# Nanobody recognition of an ABM domain-containing protein

The target is an ABM domain-containing protein from Erwiniaceae.

Target sequence: MLMVVVKMKVSSADYARFKPLLVDNAAASLMEEGCFCFDIGELQEASPGSHAFLLYEVYQDREAFERHLTSAHFLSFDRQTAAMLQHKAIAFYQQIGK

Starting nanobody (both chains are numbered sequentially): QVQLQESGGGLVQPGGSLRLSCAASGDISGIYIMGWYRQAPGHQRELVAVKASGFTTTYTESVKGRFTISRDNARKMVYLQMNSLKPEDTAVYYCNAFLLTPNGDEYIFDHYWGQGTQVTVSS

The predicted pose of the binder on its target:
Amino acid sequence: MLMVVVKMKVSSADYARFKPLLVDNAAASLMEEGCFCFDIGELQEASPGSHAFLLYEVYQDREAFERHLTSAHFLSFDRQTAAMLQHKAIAFYQQIGK
Amino acid sequence: QVQLQESGGGLVQPGGSLRLSCAASGDISGIYIMGWYRQAPGHQRELVAVKASGFTTTYTESVKGRFTISRDNARKMVYLQMNSLKPEDTAVYYCNAFLLTPNGDEYIFDHYWGQGTQVTVSS
């Protein structure tokens, strides 16, 4: 399985709008064929003026992840949040255990 | 920064053909997925076709057998050959690119949209 870790940062000005959009996208992503996990966490010791998030996602394979990226819910989320993001980084891991 | 420039739109009769082109310029070494989306008046922007580096091509059902996406990886171009055009294909067509730019052990993930090119199929 493919494990995907996403890190995102938004400003405090965008936080209230960003968080429910992220939660809604996570819920919709779990309905995708081949998406097995979509956990979202918020950094507990956030600095004033900035909020950081970690997403832990598990897909059957790279094709399933690509289906996620082209889905209506992801494109809607990305369009609505693009101007809010100070940072977005992604890392890929091969699952080797549980 | 990456810039995407579409060309090849226009007015065509039903049954006609058009070929759209999209050129990516700027810091383009990280291009991962390129493709085409379209938006008709009163509708949401929808997938038409995407081609991923090292992955299979995907088409929306309504265009299968009529449209063909291709990439020139050396020139960072993506094309959409549109045959047997129908009035329902009338829309603004947008080029899209997703990038994974290396940054230490991670990638910076970005995506970019072109300005769009109008395709009109007269009824």

All structures and binding outcomes below are computed predictions, and none has been tested by experiment.

1. The mutation L to H at position 100, in CDR3, gives what is predicted to be a far worse binder. The original leucine rests against the target's F92, whereas the histidine variant cannot be placed reliably on the target. A polar imidazole is plausibly a poor substitute for a hydrocarbon beside this aromatic ring. The starting design remains the parent sequence.

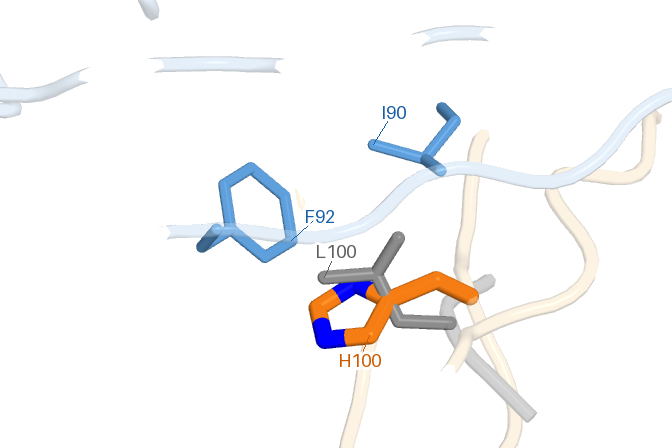
L to H at position 100 near target I90 and F92, with the old side chain in gray, the new one in orange and target residues in blue. Only one of the repeated predictions is pictured each time, with dashes for its possible hydrogen bonds; the discussion ignores those that don't recur across predictions.

2. The predicted annotation for L to F at position 100 with Y to R at position 107 is affinity-neutral. F100 keeps target F92 and also reaches F65, L69 and I90, while R107 preserves the tyrosine's backbone hydrogen bond to target I90 and its contact with F92. The broader nonpolar contact may be offset elsewhere, since binder Y32 loses its hold on target E66. Neither mutation is kept.

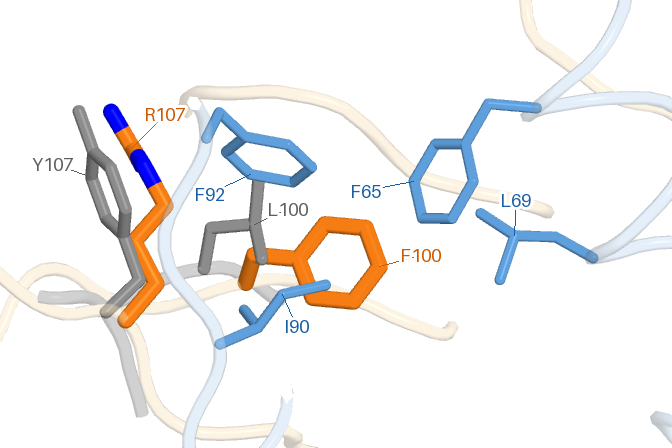
L to F at position 100 and Y to R at position 107, with target F65, L69, I90 and F92.

3. Should E to D at position 106 and Y to K at position 107 be made, recognition of the target is predicted to deteriorate. The shorter D106 lies against target A89 and lacks the glutamate's salt bridge to K7. K107 retains the backbone bond to target I90 but leaves F92. Either loss could contribute, and the parent sequence stands.

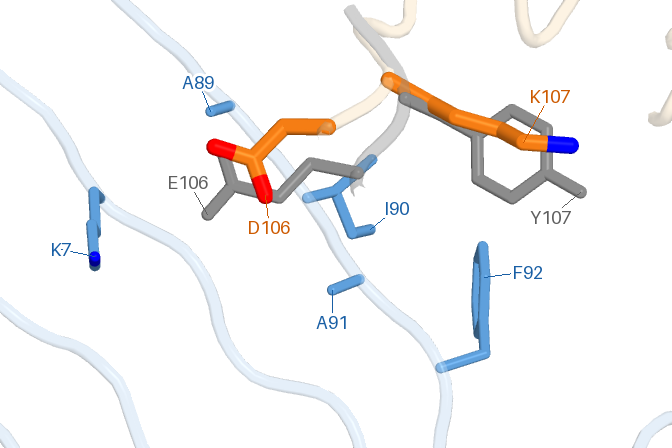
E to D at position 106 and Y to K at position 107, with target K7, A89, I90, A91 and F92.

4. Combining D to G at position 105 with Y to E at position 107 yields a much poorer predicted binder, with no dependable docking arrangement. In the parent sequence, D105 only grazes target A91, while Y107 pairs with the backbone of I90 and leans on F92. A charge beside that ring, or a loop loosened by glycine, might be responsible. Both mutations are discarded.

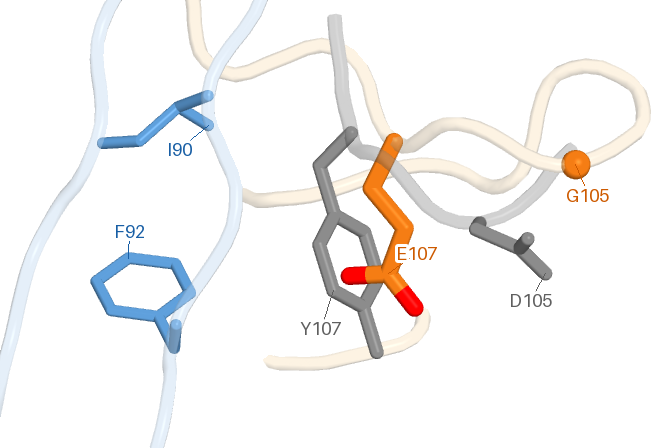
Y to E at position 107 and D to G at position 105, with target I90 and F92.

5. F to I at position 98 together with F to M at position 109 is predicted to be affinity-enhancing. In CDR3, residue 98 trades target F74 for L69, and residue 109 keeps L69 while exchanging its K88 contacts for I90. A branched isoleucine and a flexible methionine may fit between the target's helical surface and its strand more easily than rigid rings do, although their shares cannot be separated. This candidate becomes the parent sequence.

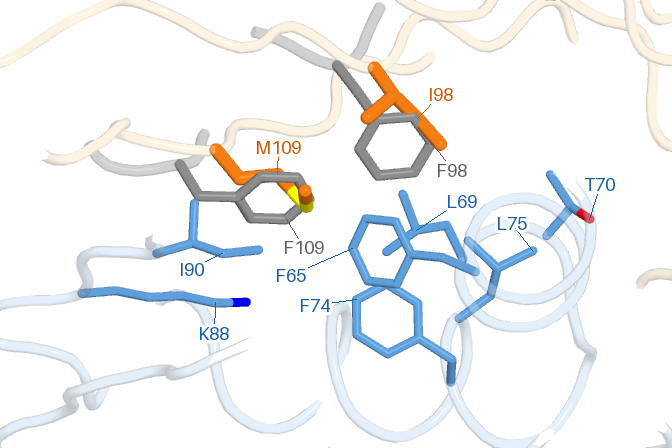
F to I at position 98 and F to M at position 109, with target F65, L69, T70, F74, L75, K88 and I90.

6. If T to A at position 56, P to R at position 102 and H to S at position 111 are made, recognition is expected to improve. In CDR2, A56 sits against target E66 and R67, where threonine met E63. Residue 102 has no persistent partner in either form, and S111 merely brushes target D78, giving up the histidine's contacts with F74 and L75. The smaller side chains may let the nanobody reseat, as framework Y37 and L47 now meet target R79 and L75, respectively. All three mutations carry forward.

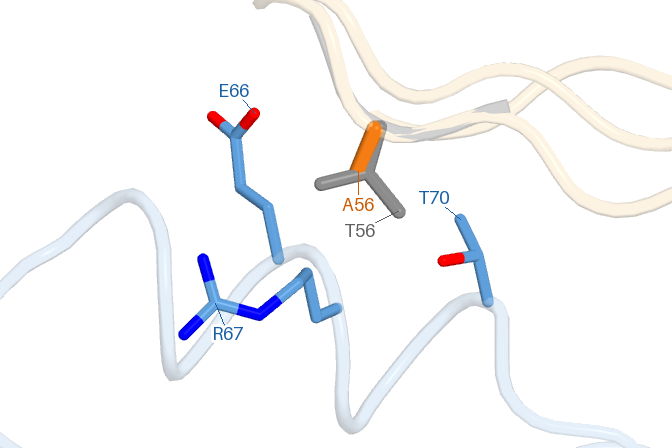
T to A at position 56, with the old binder laid onto the new pose and target E66, R67 and T70 shown.

7. The pair Y to Q at position 32 and S to H at position 53 is, by prediction, probably a neutral change. In CDR1, Q32 keeps the tyrosine's hydrogen bond to target R62 but gives up E66 and L69. Residue 53 only skims target E66, whether serine or histidine. The tyrosine's ring therefore seems dispensable in this setting, but the parent sequence is retained.

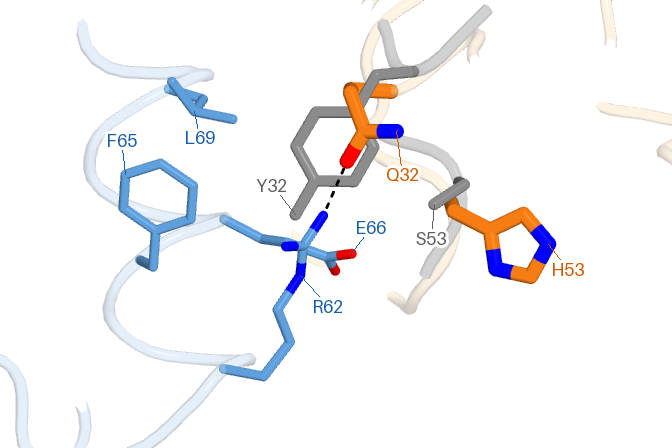
Y to Q at position 32 and S to H at position 53, with target R62, F65, E66 and L69.

8. The computed annotation for A to R at position 56 with D to Y at position 105 is affinity-neutral. R56 forms a salt bridge with target E66 and touches E63, and Y105 gains a hydrogen bond to target K7. However, framework L47 and CDR2 V50 leave target L75, and binder R45 approaches the like-charged target R79. Gains and losses plausibly cancel, and neither mutation is adopted.

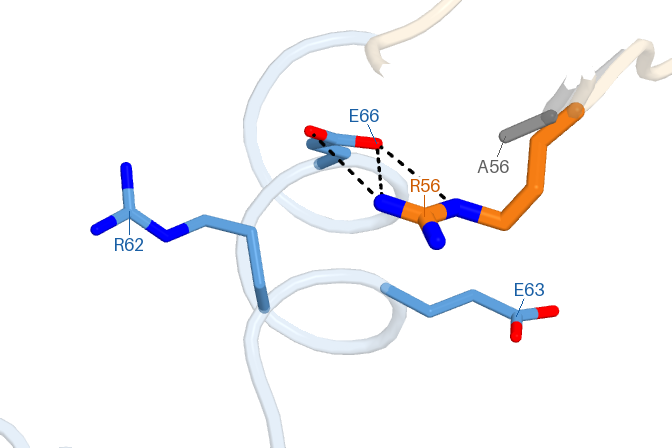
A to R at position 56, with the old binder laid onto the new pose and target R62, E63 and E66 shown.

9. Should I to V at position 33 be made, recognition is predicted to continue essentially unaltered. Valine, one carbon smaller, reaches the same target residues from CDR1, L69 and T70, so the extra carbon appears to add little. Neighboring binder Y32 loses its hydrogen bond to target E66 without evident cost. The parent sequence keeps isoleucine.

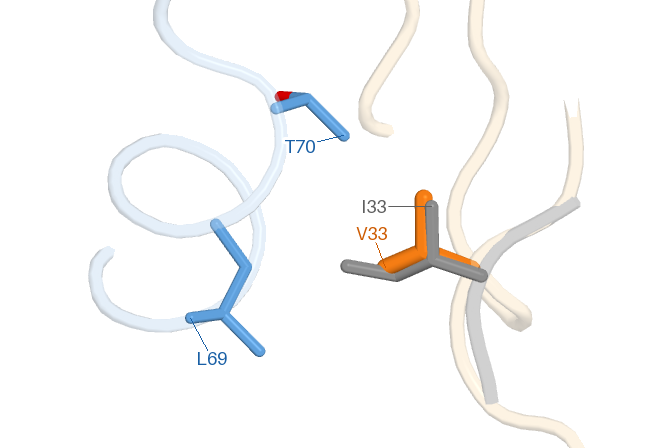
I to V at position 33, with target L69 and T70.

10. The mutation Y to L at position 107 produces a worse predicted binder. Leucine preserves the backbone hydrogen bond to target I90 and the contact with F92, and even adds packing against I90. These contacts do not account for the decline, and a nonpolar side chain alone seems insufficient here. Tyrosine stays.

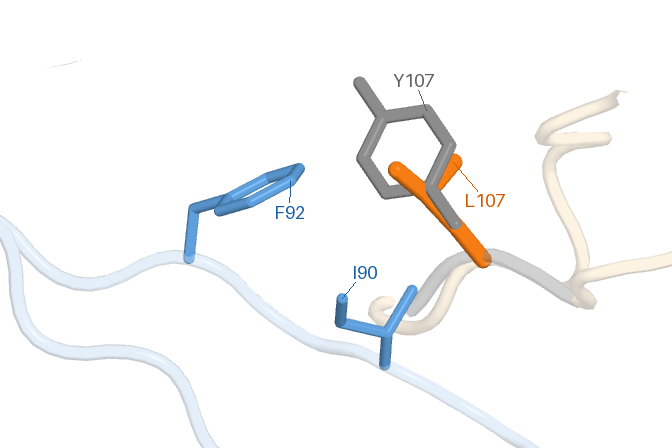
Y to L at position 107, with target I90 and F92.

11. Together, I to F at position 98, L to N at position 100 and Y to D at position 107 are predicted to be affinity-reducing. F98 makes firmer contact than isoleucine with target F74 and D78, but N100 and D107 both abandon target F92, and binder Y32 turns to that ring and away from E66. Putting polar groups beside a nonpolar patch is a likely cost, though the backbone bond from residue 107 to target I90 survives. The parent sequence is unchanged.

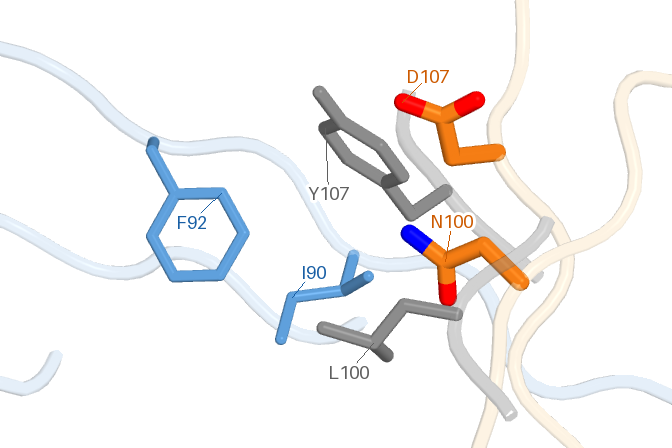
Y to D at position 107 and L to N at position 100, with target I90 and F92.

12. With Y to L at position 32, recognition of the target is expected to improve. Leucine keeps only target L69, shedding the tyrosine's hydrogen bonds to R62 and E66. CDR3 adjusts as well: I98 settles against target F74 and D78, L100 moves from F92 to I90, and E106 loses its salt bridge to K7. A compact nonpolar residue may allow a better overall fit that outweighs the lost polar bonds. This candidate is the new parent sequence.

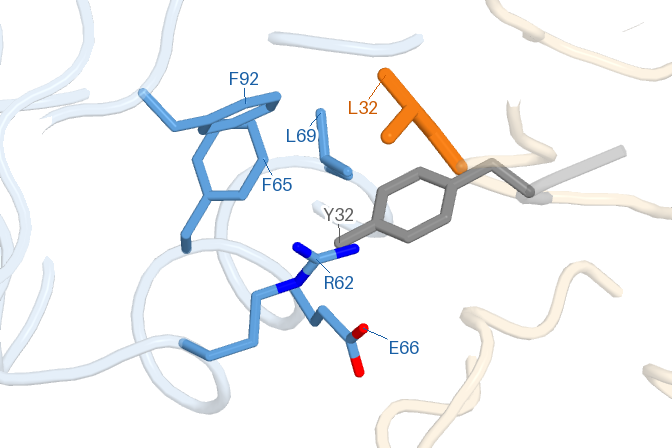
Y to L at position 32, with target R62, F65, E66, L69 and F92.

13. G to Y at position 54, in CDR2, is modelled as probably a neutral change. Both residues bond to target E66 through the backbone, and the added ring finds no partner of its own. Binder F55 gains target R62 and E63, but S53 loses its hydrogen bond to E66 and A56 leaves R67, an apparently even exchange. Glycine is retained.

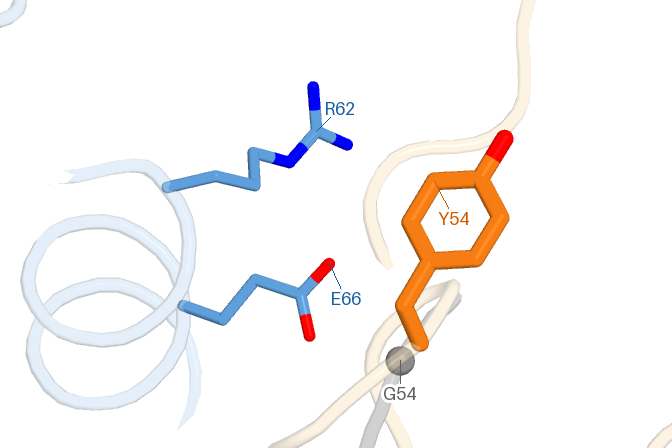
G to Y at position 54, with target R62 and E66.

14. The predicted annotation for S to K at position 53, L to D at position 100 and Y to A at position 107 is strongly affinity-reducing. K53 fails to replace the serine's hydrogen bond to target E66, despite its complementary charge. D100 loses the leucine's contact with target I90, while A107 keeps its backbone bond there. Another polar residue at position 100 thus accompanies a decline, although the cause is not isolated. None of the mutations is kept.

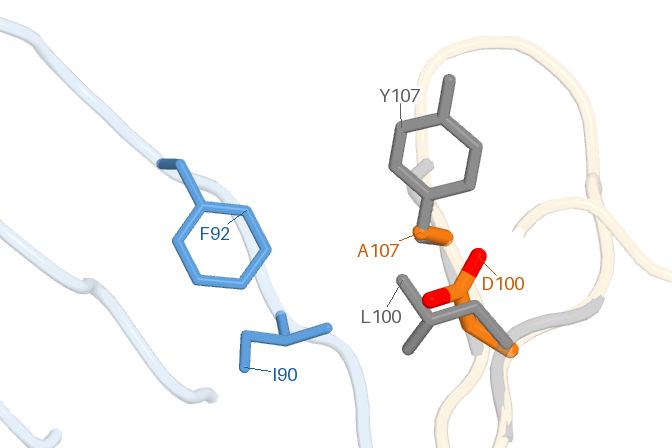
Y to A at position 107 and L to D at position 100, with target I90 and F92.

15. Should I to K at position 33 and I to N at position 98 be made, recognition is predicted to deteriorate. K33 leaves target L69 for L75 and a salt bridge with D78, and N98 also hydrogen-bonds to D78. Both N98 and binder M109 are now out of contact with target F74. The new polar bonds probably fail to repay the lost nonpolar packing, and the parent sequence stands.

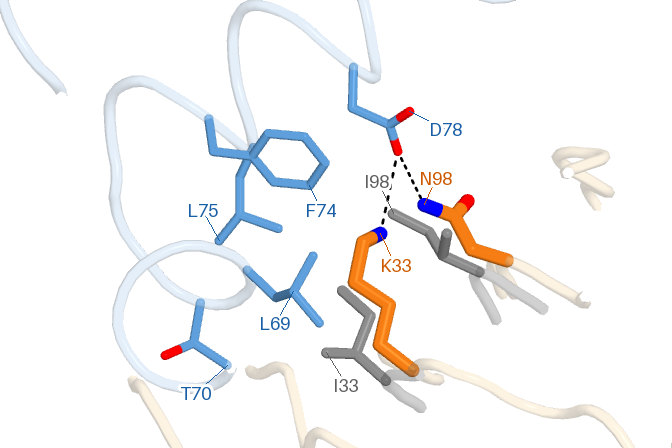
I to K at position 33 and I to N at position 98, with target L69, T70, F74, L75 and D78.

16. The mutation A to L at position 56 gives a poorer binder in the prediction. Leucine keeps target E66 and R67 and adds E63, but binder L100 loses target I90. A bulky hydrocarbon may sit badly among these charged helix residues, where the earlier arginine could at least form a salt bridge. Alanine remains.

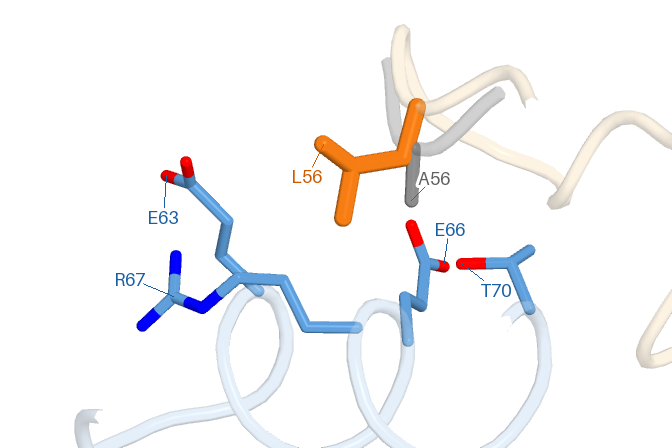
A to L at position 56, with target E63, E66, R67 and T70.

17. F to L at position 55, I to A at position 98 and E to R at position 106 are jointly predicted to be strongly affinity-reducing. No credible bound arrangement emerges. In the parent sequence, F55 hardly meets target E66, I98 covers F74 and D78, and E106 hydrogen-bonds to H87. Truncating residue 98 could leave a cavity, and reversing the charge at 106 could repel target K7 or K88, but neither effect is shown separately. The candidate is set aside.

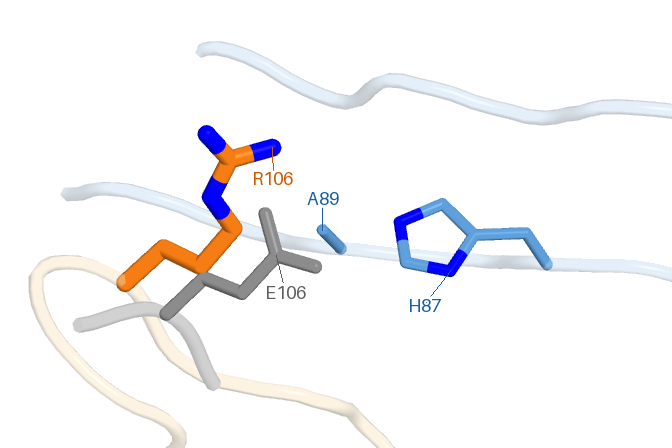
E to R at position 106, with target H87 and A89.

18. If I to E at position 33 and M to W at position 109 are made, recognition is expected to stay about the same. E33 still lies against target L69. W109 retains the methionine's contacts with target F74, K88 and I90, including a backbone bond to K88 that the parent sequence has regained, and adds L69. The site can evidently accommodate a large ring, but the pair offers no net gain and is not adopted.

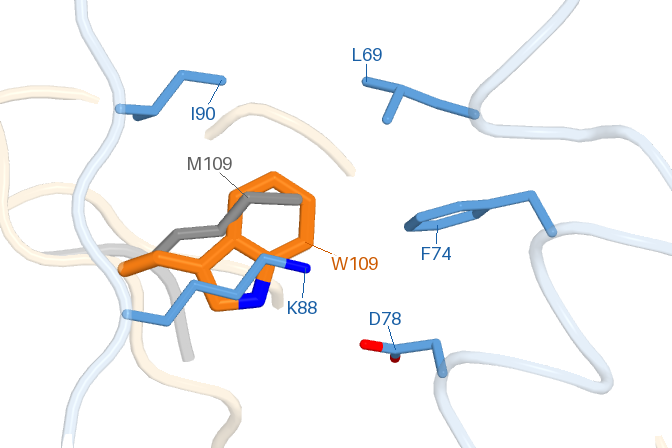
M to W at position 109, with target L69, F74, D78, K88 and I90.

19. Combining T to K at position 57 with D to G at position 110 yields a better predicted binder. Residue 57, in CDR2, only grazes target T70 before and after, and residue 110, in CDR3, has no lasting partner. Binder I108 gains target A89, while E106 loses H87. The direct contacts do not explain the gain, which might reflect altered charge or loop flexibility. Both mutations enter the parent sequence.

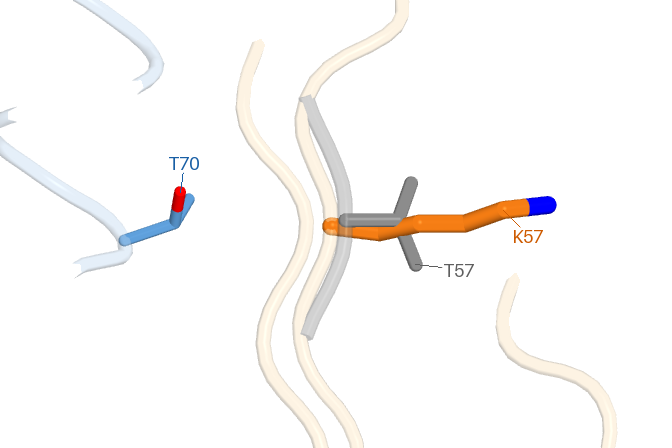
T to K at position 57, with target T70.

Candidate 19 is the best design overall, with a confidently modelled interface and far better predicted binding than the start. It carries L32, A56, K57, I98, R102, M109, G110 and S111 as its new residues.

Final sequence: QVQLQESGGGLVQPGGSLRLSCAASGDISGILIMGWYRQAPGHQRELVAVKASGFAKTYTESVKGRFTISRDNARKMVYLQMNSLKPEDTAVYYCNAILLTRNGDEYIMGSYWGQGTQVTVSS

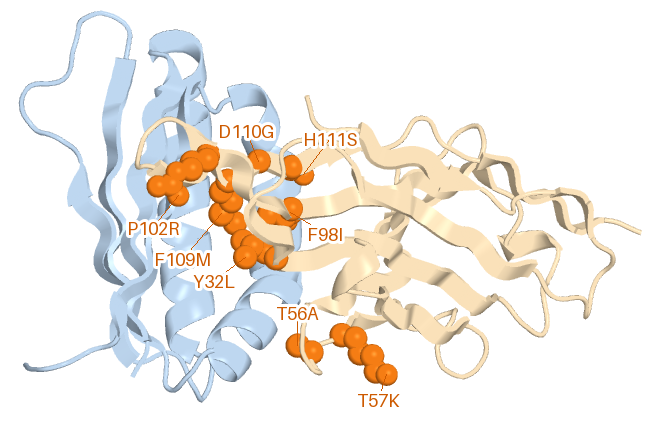
The whole final complex, with the target in pale blue, the binder in pale orange and the side chains that differ from the start as orange spheres.

The predictions favor a binder that covers the nonpolar surface spanning the target's helices and adjoining strand. Binder L32 and I33 meet target L69, L47 and V50 meet L75, I98 meets F74, L100 meets I90, and M109 bridges F74, K88 and I90. Medium-sized nonpolar side chains suit these positions, although position 33 tolerates valine, and neutral combinations include glutamate at 33, phenylalanine at 100 and tryptophan at 109. Along the strand, binder residues 107 and 109 make backbone hydrogen bonds to target I90 and K88, and no replacement tried improves on tyrosine at 107.

At the polar margins, the predictions favor small residues: binder S53 and the backbone of G54 bond to target E66, A56 fits against E66 and R67, T58 bonds to the backbone of T70, and S111 bonds to D78. They disfavor leucine at 56 or 107, histidine at 100, and combinations that put polar or very small side chains at 98 or 100. An added salt bridge or hydrogen bond brings no predicted advantage in the candidates that give up nonpolar packing to make it.